The target is a peptidoglycan binding-like domain-containing protein from Streptomyces: MRDPTAPPALGRGDRGPDVVELELRLTQLGLYGRQPRGTYNEGVEDAVMRYQWTRGIRPDDYGVYDAETRQRLESETTAP

The starting binder is a nanobody (VHH): QVQLVESVGGLVQPGDSLRLSCAASGPTSSIPQYAWFRQVPGKEREFVSHIDRSDDTYYADSVEGRFTISRDSAKRTVYLQMNTLAPEDTAAYYCAALVRLIISPGSYIIKPSWGQGTLVTVSS

Computed backbone of the complex, before any changes:
């Protein structure tokens, strides 16, 4: 059964509360050290790439917070 | 397209050191990030070390304190200094680079390039 409410992927240039949540989850793992700004900038992109590489995730596009990356990150972190 | 060529690995004894290098060639539009991975036959490729665009370094727990990643940007080469080698370090070692590929003005994707791998054997 598909989940029609699944969030879309996030990437460079995106903004909003989903980006804030991503920033906070990466901070929980020590992979992001800046105040959350809610903007998917180069710093967030680098942190997502770092997560993907250190976890062995092989996404279609590195630095993009896709469904696989989200599932993995959410399994390792608590909702902020 | 960026090409990566690893140095020849080797057969060494426990406790020995070995330095791998990986030369990058081809067009680049930005400073790439580099990593080393390794693979024992029959197992998944595992992360070893990473150096980002700011020269910050990261290591797997199993190698931290023994291995050092570095790079020489003028030579477009990344290195892995492996000290205090143990039989558990026996694997094919792959270097990788993440490079920005411009697809249109103001737009890019990030794709990895992989080397062909080089075998390091630490006798038991």
């Amino acid at each position: 059964m598909r989940d029609p409410t699944a969030p879309p992927a996030l990437g460079r240039g995106d903004r909003g509360p989903d980006v804030v949540e991503l920033e906070l989850r990466l901070t929980q793992l020590g992979l992001y050290g800046r105040q959350p700004r809610g903007t998917y900038n180069e710093g967030v992109e680098d942190a997502v790439m770092r997560y993907q590489w250190t976890r062995g995730i092989r996404p279609d596009d590195y630095g993009v917070y896709d469904a696989e990356t989200r599932q993995r990150l959410e399994s390792e972190t608590t909702a902020p | 397209q960026v090409q990566l060529v690893e140095s020849v690995g080797g057969l060494v004894q426990p406790g020995d050191s070995l330095r791998l290098s990986c030369a990058a060639s081809g067009p680049t539009s930005s400073i790439p990030q580099y990593a080393w991975f390794r693979q024992v036959p029959g197992k998944e490729r595992e992360f070893v070390s990473h150096i980002d665009r700011s020269d910050d370094t990261y290591y797997a727990d199993s190698v931290e304190g023994r291995f050092t990643i570095s790079r020489d940007s003028a030579k477009r080469t990344v290195y892995l200094q492996m000290n205090t080698l143990a039989p558990e370090d026996t694997a094919a070692y792959y270097c990788a680079a993440l490079v920005r590929l411009i697809i249109s003005p103001g737009s890019y994707i990030i794709k990895p390039s992989w080397g062909q791998g080089t075998l390091v054997t630490v006798s038991s």

The site consists of the target's helical residues E42, E45, D46, A47, M49, R50, W53 and T54, along with R12, L31, D60, D61 and Y62 in loops. The nanobody meets it with all three CDRs and part of the framework. Numbering is sequential along each chain, with no antibody scheme, and substitutions always refer to the binder. All structures and binding effects here are model predictions, so experiments could tell a different story.

The first mutant changes A to L at position 35 in CDR1 and A to M at position 96 in CDR3, and predicted binding is reduced. Both alanines lie against the target's W53, and the mutant cannot be placed reliably. Larger side chains may crowd the indole ring, though either could be responsible. The starting sequence remains the working design.

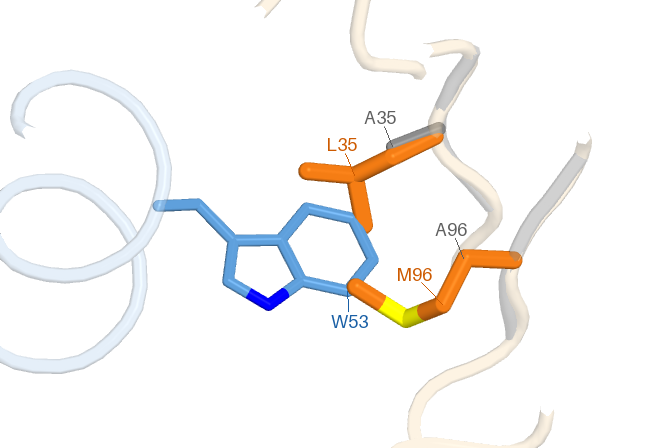
A to L at 35 and A to M at 96 near target W53, laid onto the earlier pose, with old side chains gray, new ones orange and target residues blue. Here and below, any dashes link polar atoms that lie close in one sampled model; the text counts only contacts that most of the models share.

Changing A to E at position 35 alone is predicted to impair binding. The methyl group that touches target W53 becomes a longer, charged side chain, and no dependable pose emerges. A carboxylate is probably a poor fit so close to the ring.

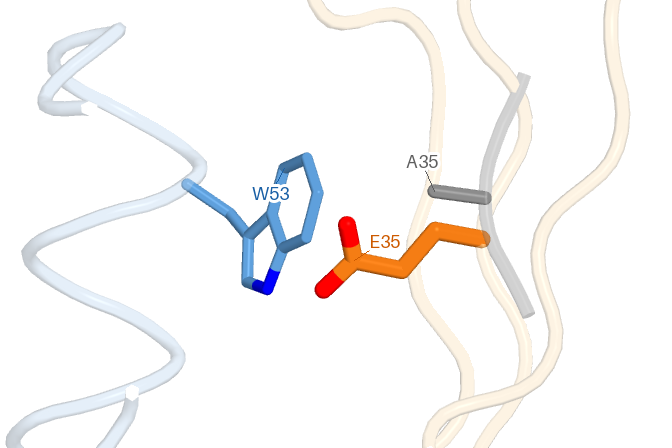
A to E at position 35, with target W53.

With A to Q at position 35 and R to Y at position 53 in CDR2, predicted affinity is lower. Glutamine is neutral but still much larger than alanine, while tyrosine cannot make the salt bridges that binder R53 forms with target E42 and D46. The pose is uncertain, and either change could explain the loss.

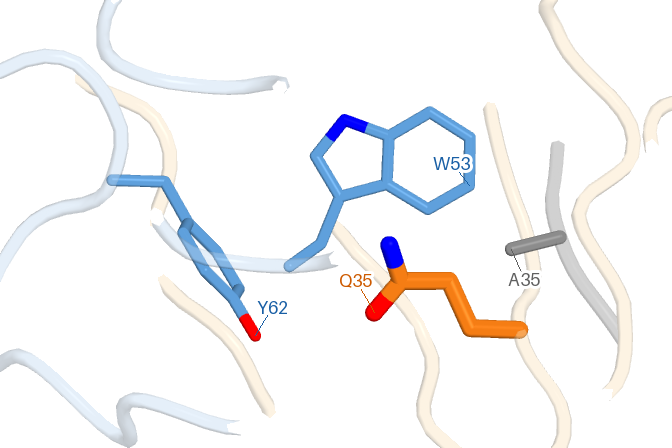
A to Q at position 35, with target W53 and Y62.

Pairing Q to I at position 33 in CDR1 with D to M at position 52 in CDR2 is predicted to improve binding greatly. Q33 only grazes the target, whereas I33 nestles against its M49, R50 and W53. Binder D52 gives up a salt bridge with target R50, but M52 lies along target D46 and R50.

The neighbors adjust too. Binder D56 takes over the salt bridge to target R50, H50 replaces Y58 as that arginine's hydrogen-bond partner, and P32 reaches target M49. Binder H50 leaves target W53, and R53 loses its bridge to target D46. Better nonpolar packing, with the arginine still paired, plausibly explains the gain, although the two substitutions are not separated. This mutant becomes the working design.

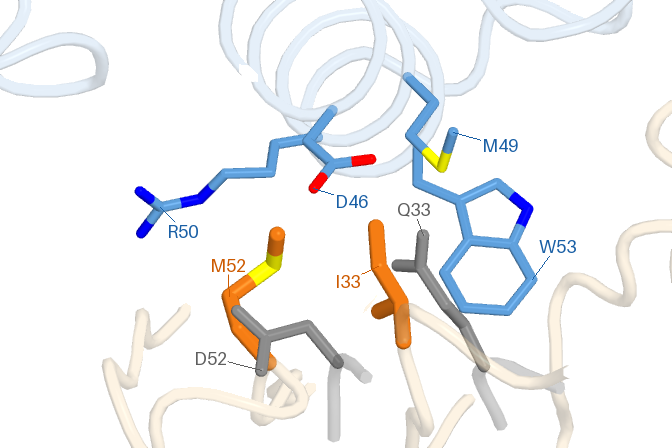
Q to I at 33 and D to M at 52, with target D46, M49, R50 and W53.

A mutant with P to R at position 32 in CDR1 is predicted to bind better. The arginine keeps proline's contact with target M49 and adds salt bridges to the acidic cluster of E42, E45 and D46, a natural home for a positive charge. Binder R100 gives up its own bridges to E42 and E45 and no longer sits near the like-charged target R12. In CDR3, I109 now touches target D61, and the I110 backbone hydrogen-bonds to D61 and to the backbone of Y62. R32 is carried forward.

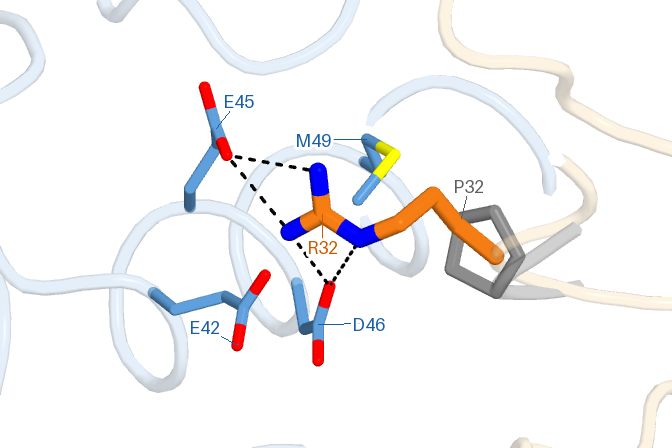
P to R at position 32, with target E42, E45, D46 and M49.

Combining Y to E at position 58, L to R at position 98 and I to S at position 110 gives much lower predicted affinity. In the working design, Y58 of CDR2 covers target L31 and T54, L98 of CDR3 sits among M49, W53 and Y62, and I110 rests on E45, M49 and Y62. The mutant has no reliable pose. Replacing these side chains with charged or small polar ones probably strips away much of the hydrophobic contact.

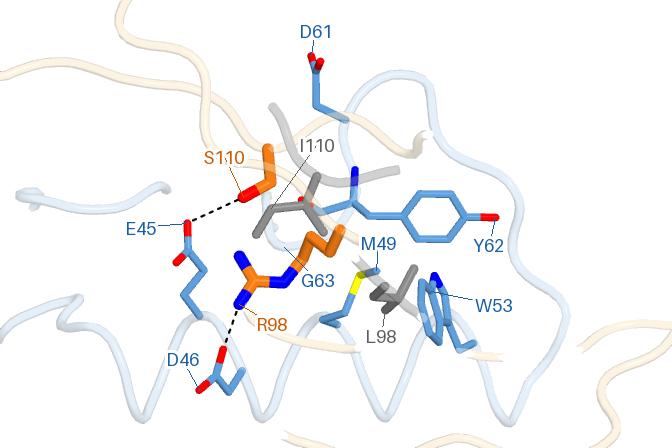
L to R at 98 and I to S at 110, with target residues including M49, W53 and Y62.

Predicted binding is sharply reduced by Y to F at position 58, L to R at position 98 and I to Y at position 109. Phenylalanine keeps the ring at 58, while tyrosine adds bulk next to target D61. Again the complex cannot be modelled with confidence. R98, shared with the previous mutant, is a reasonable suspect because it brings charge to a hydrophobic patch, but it is not tested alone.

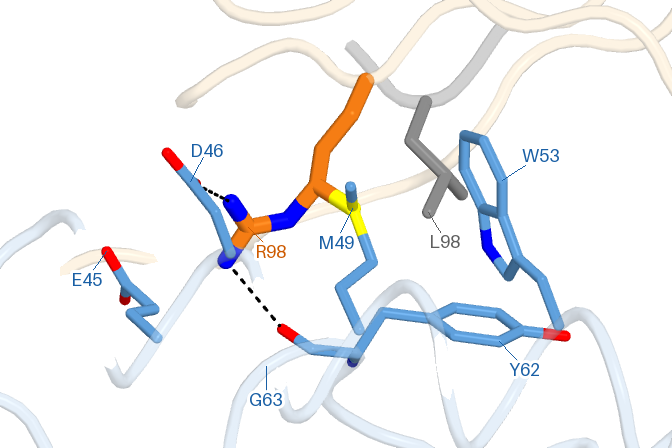
L to R at position 98, with target residues including M49, W53 and Y62.

Replacing P with V at position 112 in CDR3 is predicted to impair binding. Valine still touches target Y62, but binder I109 loses D61, and I110 loses both its contact with E45 and its backbone hydrogen bond to D61. Proline's rigid ring may help hold this stretch in shape.

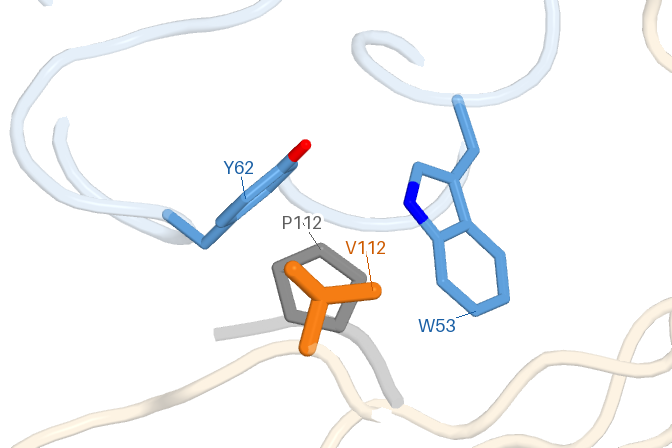
P to V at position 112, with target W53 and Y62.

The mutant with D to R at position 56, L to Y at position 98 and P to V at position 112 is predicted to bind far worse. It puts a positive charge where D56 pairs with target R50, adds a large ring at the M49, W53 and Y62 patch, and repeats the unfavorable valine. With no trustworthy pose, these possible causes cannot be ranked.

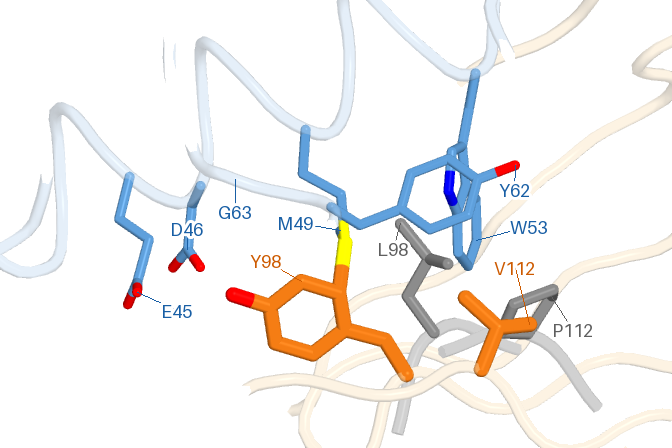
L to Y at 98 and P to V at 112, with target residues including M49, W53 and Y62.

For L to I at position 101 in CDR3, predicted binding is essentially unchanged. Neither side chain makes lasting contact with the target, so the working design keeps its leucine.

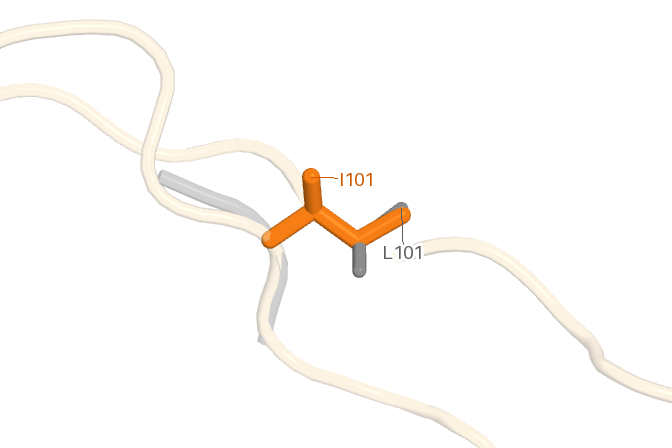
L to I at position 101, with no target residue close enough to draw.

Taken together, A to E at position 35, I to R at position 109 and I to V at position 110 leave predicted affinity much lower. The nanobody shifts on the target, and E35 trades target W53 for a salt bridge with R50. R109 merely brushes target Y62 instead of resting on D61. V110 touches M49, W53 and Y62 but lacks isoleucine's E45 contact and backbone hydrogen bonds. Binder R53 gains a bridge to target E42 and P112 reaches W53, while Y58, A96 and L98 lose target T54, W53 and Y62, respectively. The new salt bridges apparently do not repay the disrupted fit.

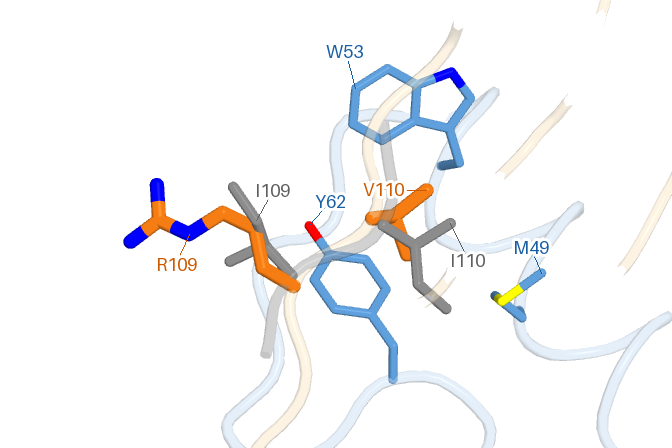
I to V at 110 and I to R at 109, with target M49, W53 and Y62 and the old binder laid onto the new pose.

With S to D at position 29, Y to T at position 34 and H to D at position 50, predicted binding is greatly improved. In CDR1, position 29 stays out of contact and position 34 only skims target W53, before and after. In CDR2, binder H50 touches and hydrogen-bonds to target R50, whereas D50 forms a salt bridge with it and also contacts W53, making a hydrogen bond there.

Binder D56 adds a backbone hydrogen bond to target R50, Y58 settles against that arginine, and K111 hydrogen-bonds to the target's D60 backbone. A short carboxylate suits a spot between an arginine and an indole NH, so D50 is the likeliest contributor, though it is not isolated. All three substitutions enter the working design.

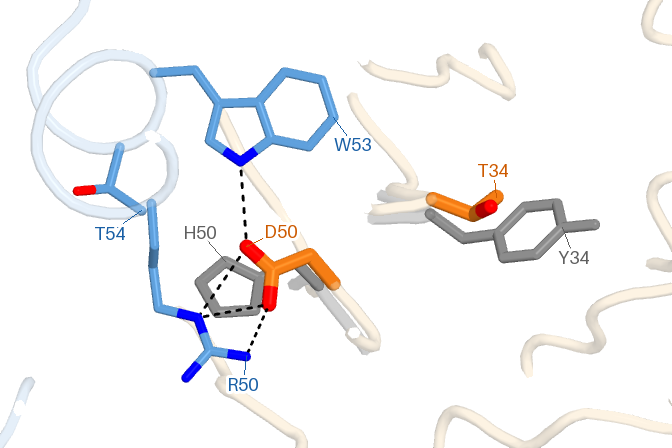
H to D at 50 and Y to T at 34, with target R50, W53 and T54.

Changing T to I at position 34 and L to I at position 98 is predicted to impair binding severely. Position 34 loses its faint contact with target W53, and I98 keeps W53 and Y62 but misses M49. The hydrogen bonds from binder D50 to W53 and from the I110 backbone to D61 vanish, as does the I109 contact. Isoleucine branches closer to the backbone than leucine and may fit poorly at 98, although I34 could contribute.

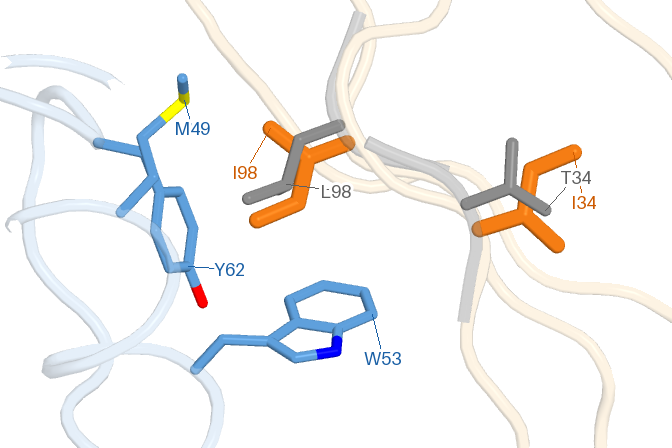
L to I at 98 and T to I at 34, with target M49, W53 and Y62.

A to F at position 96 makes predicted affinity far lower. Alanine by now only grazes target W53, and phenylalanine makes fuller contact. However, binder I109 loses target D61, and I110 loses its backbone hydrogen bonds to D61 and Y62. The extra bulk seems to ease CDR3 off the target loop.

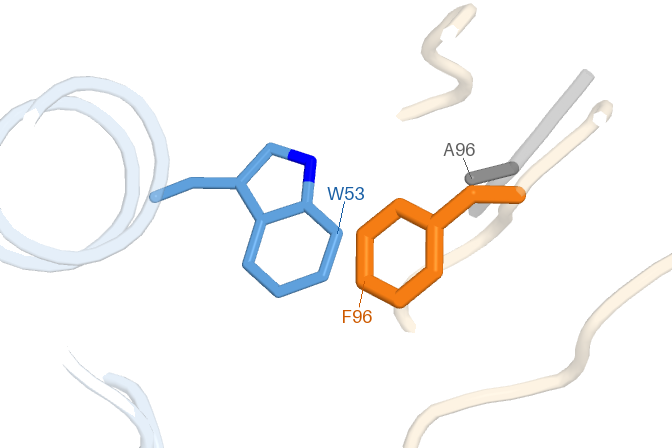
A to F at position 96, with target W53.

A mutant carrying T to D at position 57 and L to E at position 98 is predicted to bind worse. Position 57 in CDR2 stays at the fringe of target R50. E98 keeps M49 and W53 and hydrogen-bonds to the latter, but loses Y62. Binder D50 loses its own hydrogen bond to W53, I33 leaves that ring, and I109 leaves D61. The new polar bond appears to replace an existing one at the cost of packing.

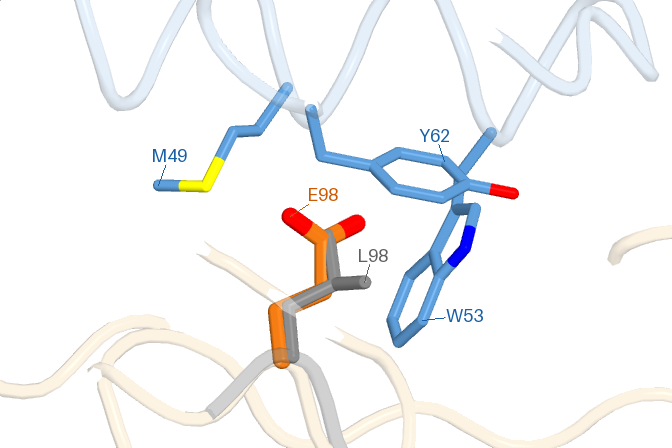
L to E at position 98, with target M49, W53 and Y62.

Predicted binding is greatly reduced with D to G at position 50 and L to I at position 98. Glycine loses all of aspartate's contacts with target R50 and W53, and I98 again misses M49. Binder D56 also loses its bonds to R50, and Y58 leaves target L31. Binder I33 touches R50, and R100 pairs with target E42 but comes near R12. The arginine's loss of acidic partners is a plausible cause, alongside I98.

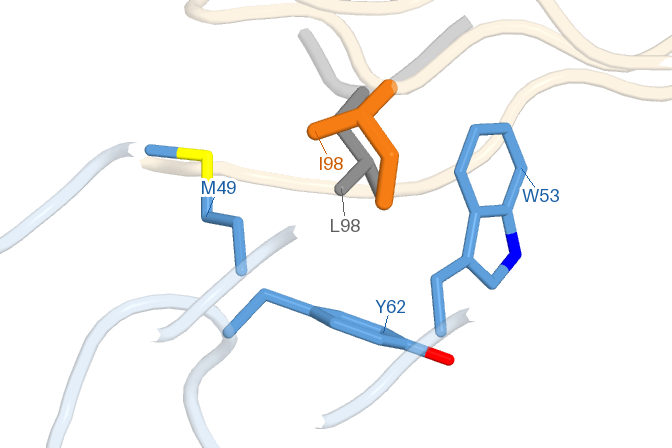
L to I at position 98, with target M49, W53 and Y62.

Substituting M to R at position 52 and D to F at position 56 is predicted to make binding much worse. R52 keeps methionine's contacts and gains a salt bridge to target D46, but brings positive charge next to target R50. F56 keeps the backbone hydrogen bond to R50 and loses the salt bridge. That arginine thus swaps an opposite charge for a like one, which probably outweighs the new bridge.

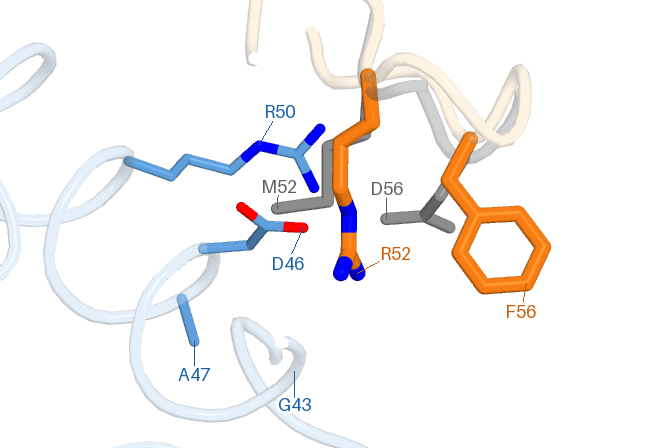
M to R at 52 and D to F at 56, with target G43, D46, A47 and R50.

The best design overall carries D29, R32, I33, T34, D50 and M52. It is predicted to bind far better than the start, with a confidently modelled interface: QVQLVESVGGLVQPGDSLRLSCAASGPTDSIRITAWFRQVPGKEREFVSDIMRSDDTYYADSVEGRFTISRDSAKRTVYLQMNTLAPEDTAAYYCAALVRLIISPGSYIIKPSWGQGTLVTVSS

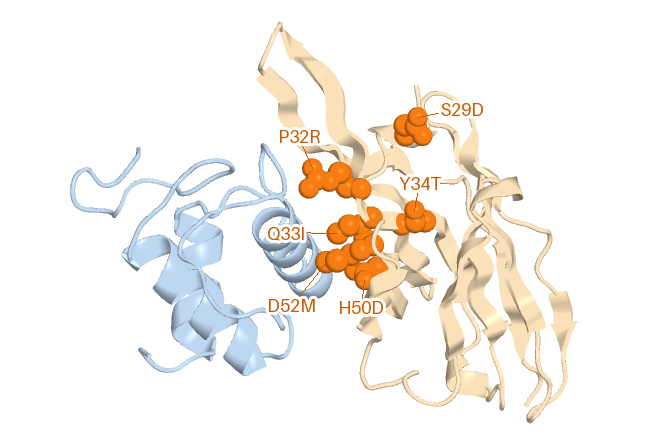
The whole final complex, with the target pale blue, the binder pale orange and side chains that differ from the start as orange spheres.

Against this target, the predictions favor hydrophobic cover for its M49, W53 and Y62, supplied by binder I33, L98, I110 and P112, with framework F37 and F47 on W53. They favor a positive side chain at binder position 32 for the target's E42, E45 and D46, despite its nearness to R12. Target R50 is best served by aspartates at binder positions 50 and 56, flanked by M52 and Y58. Small residues at 35 and 96 and proline at 112 are also preferred, and are worth keeping along with the I110 backbone hydrogen bonds to target D61 and Y62.

The predictions argue against extra bulk beside target W53, positive charge near target R50, and replacing binder L98, although that position is only ever changed together with others. They also disfavor a new salt bridge or contact that comes at the expense of the surrounding fit.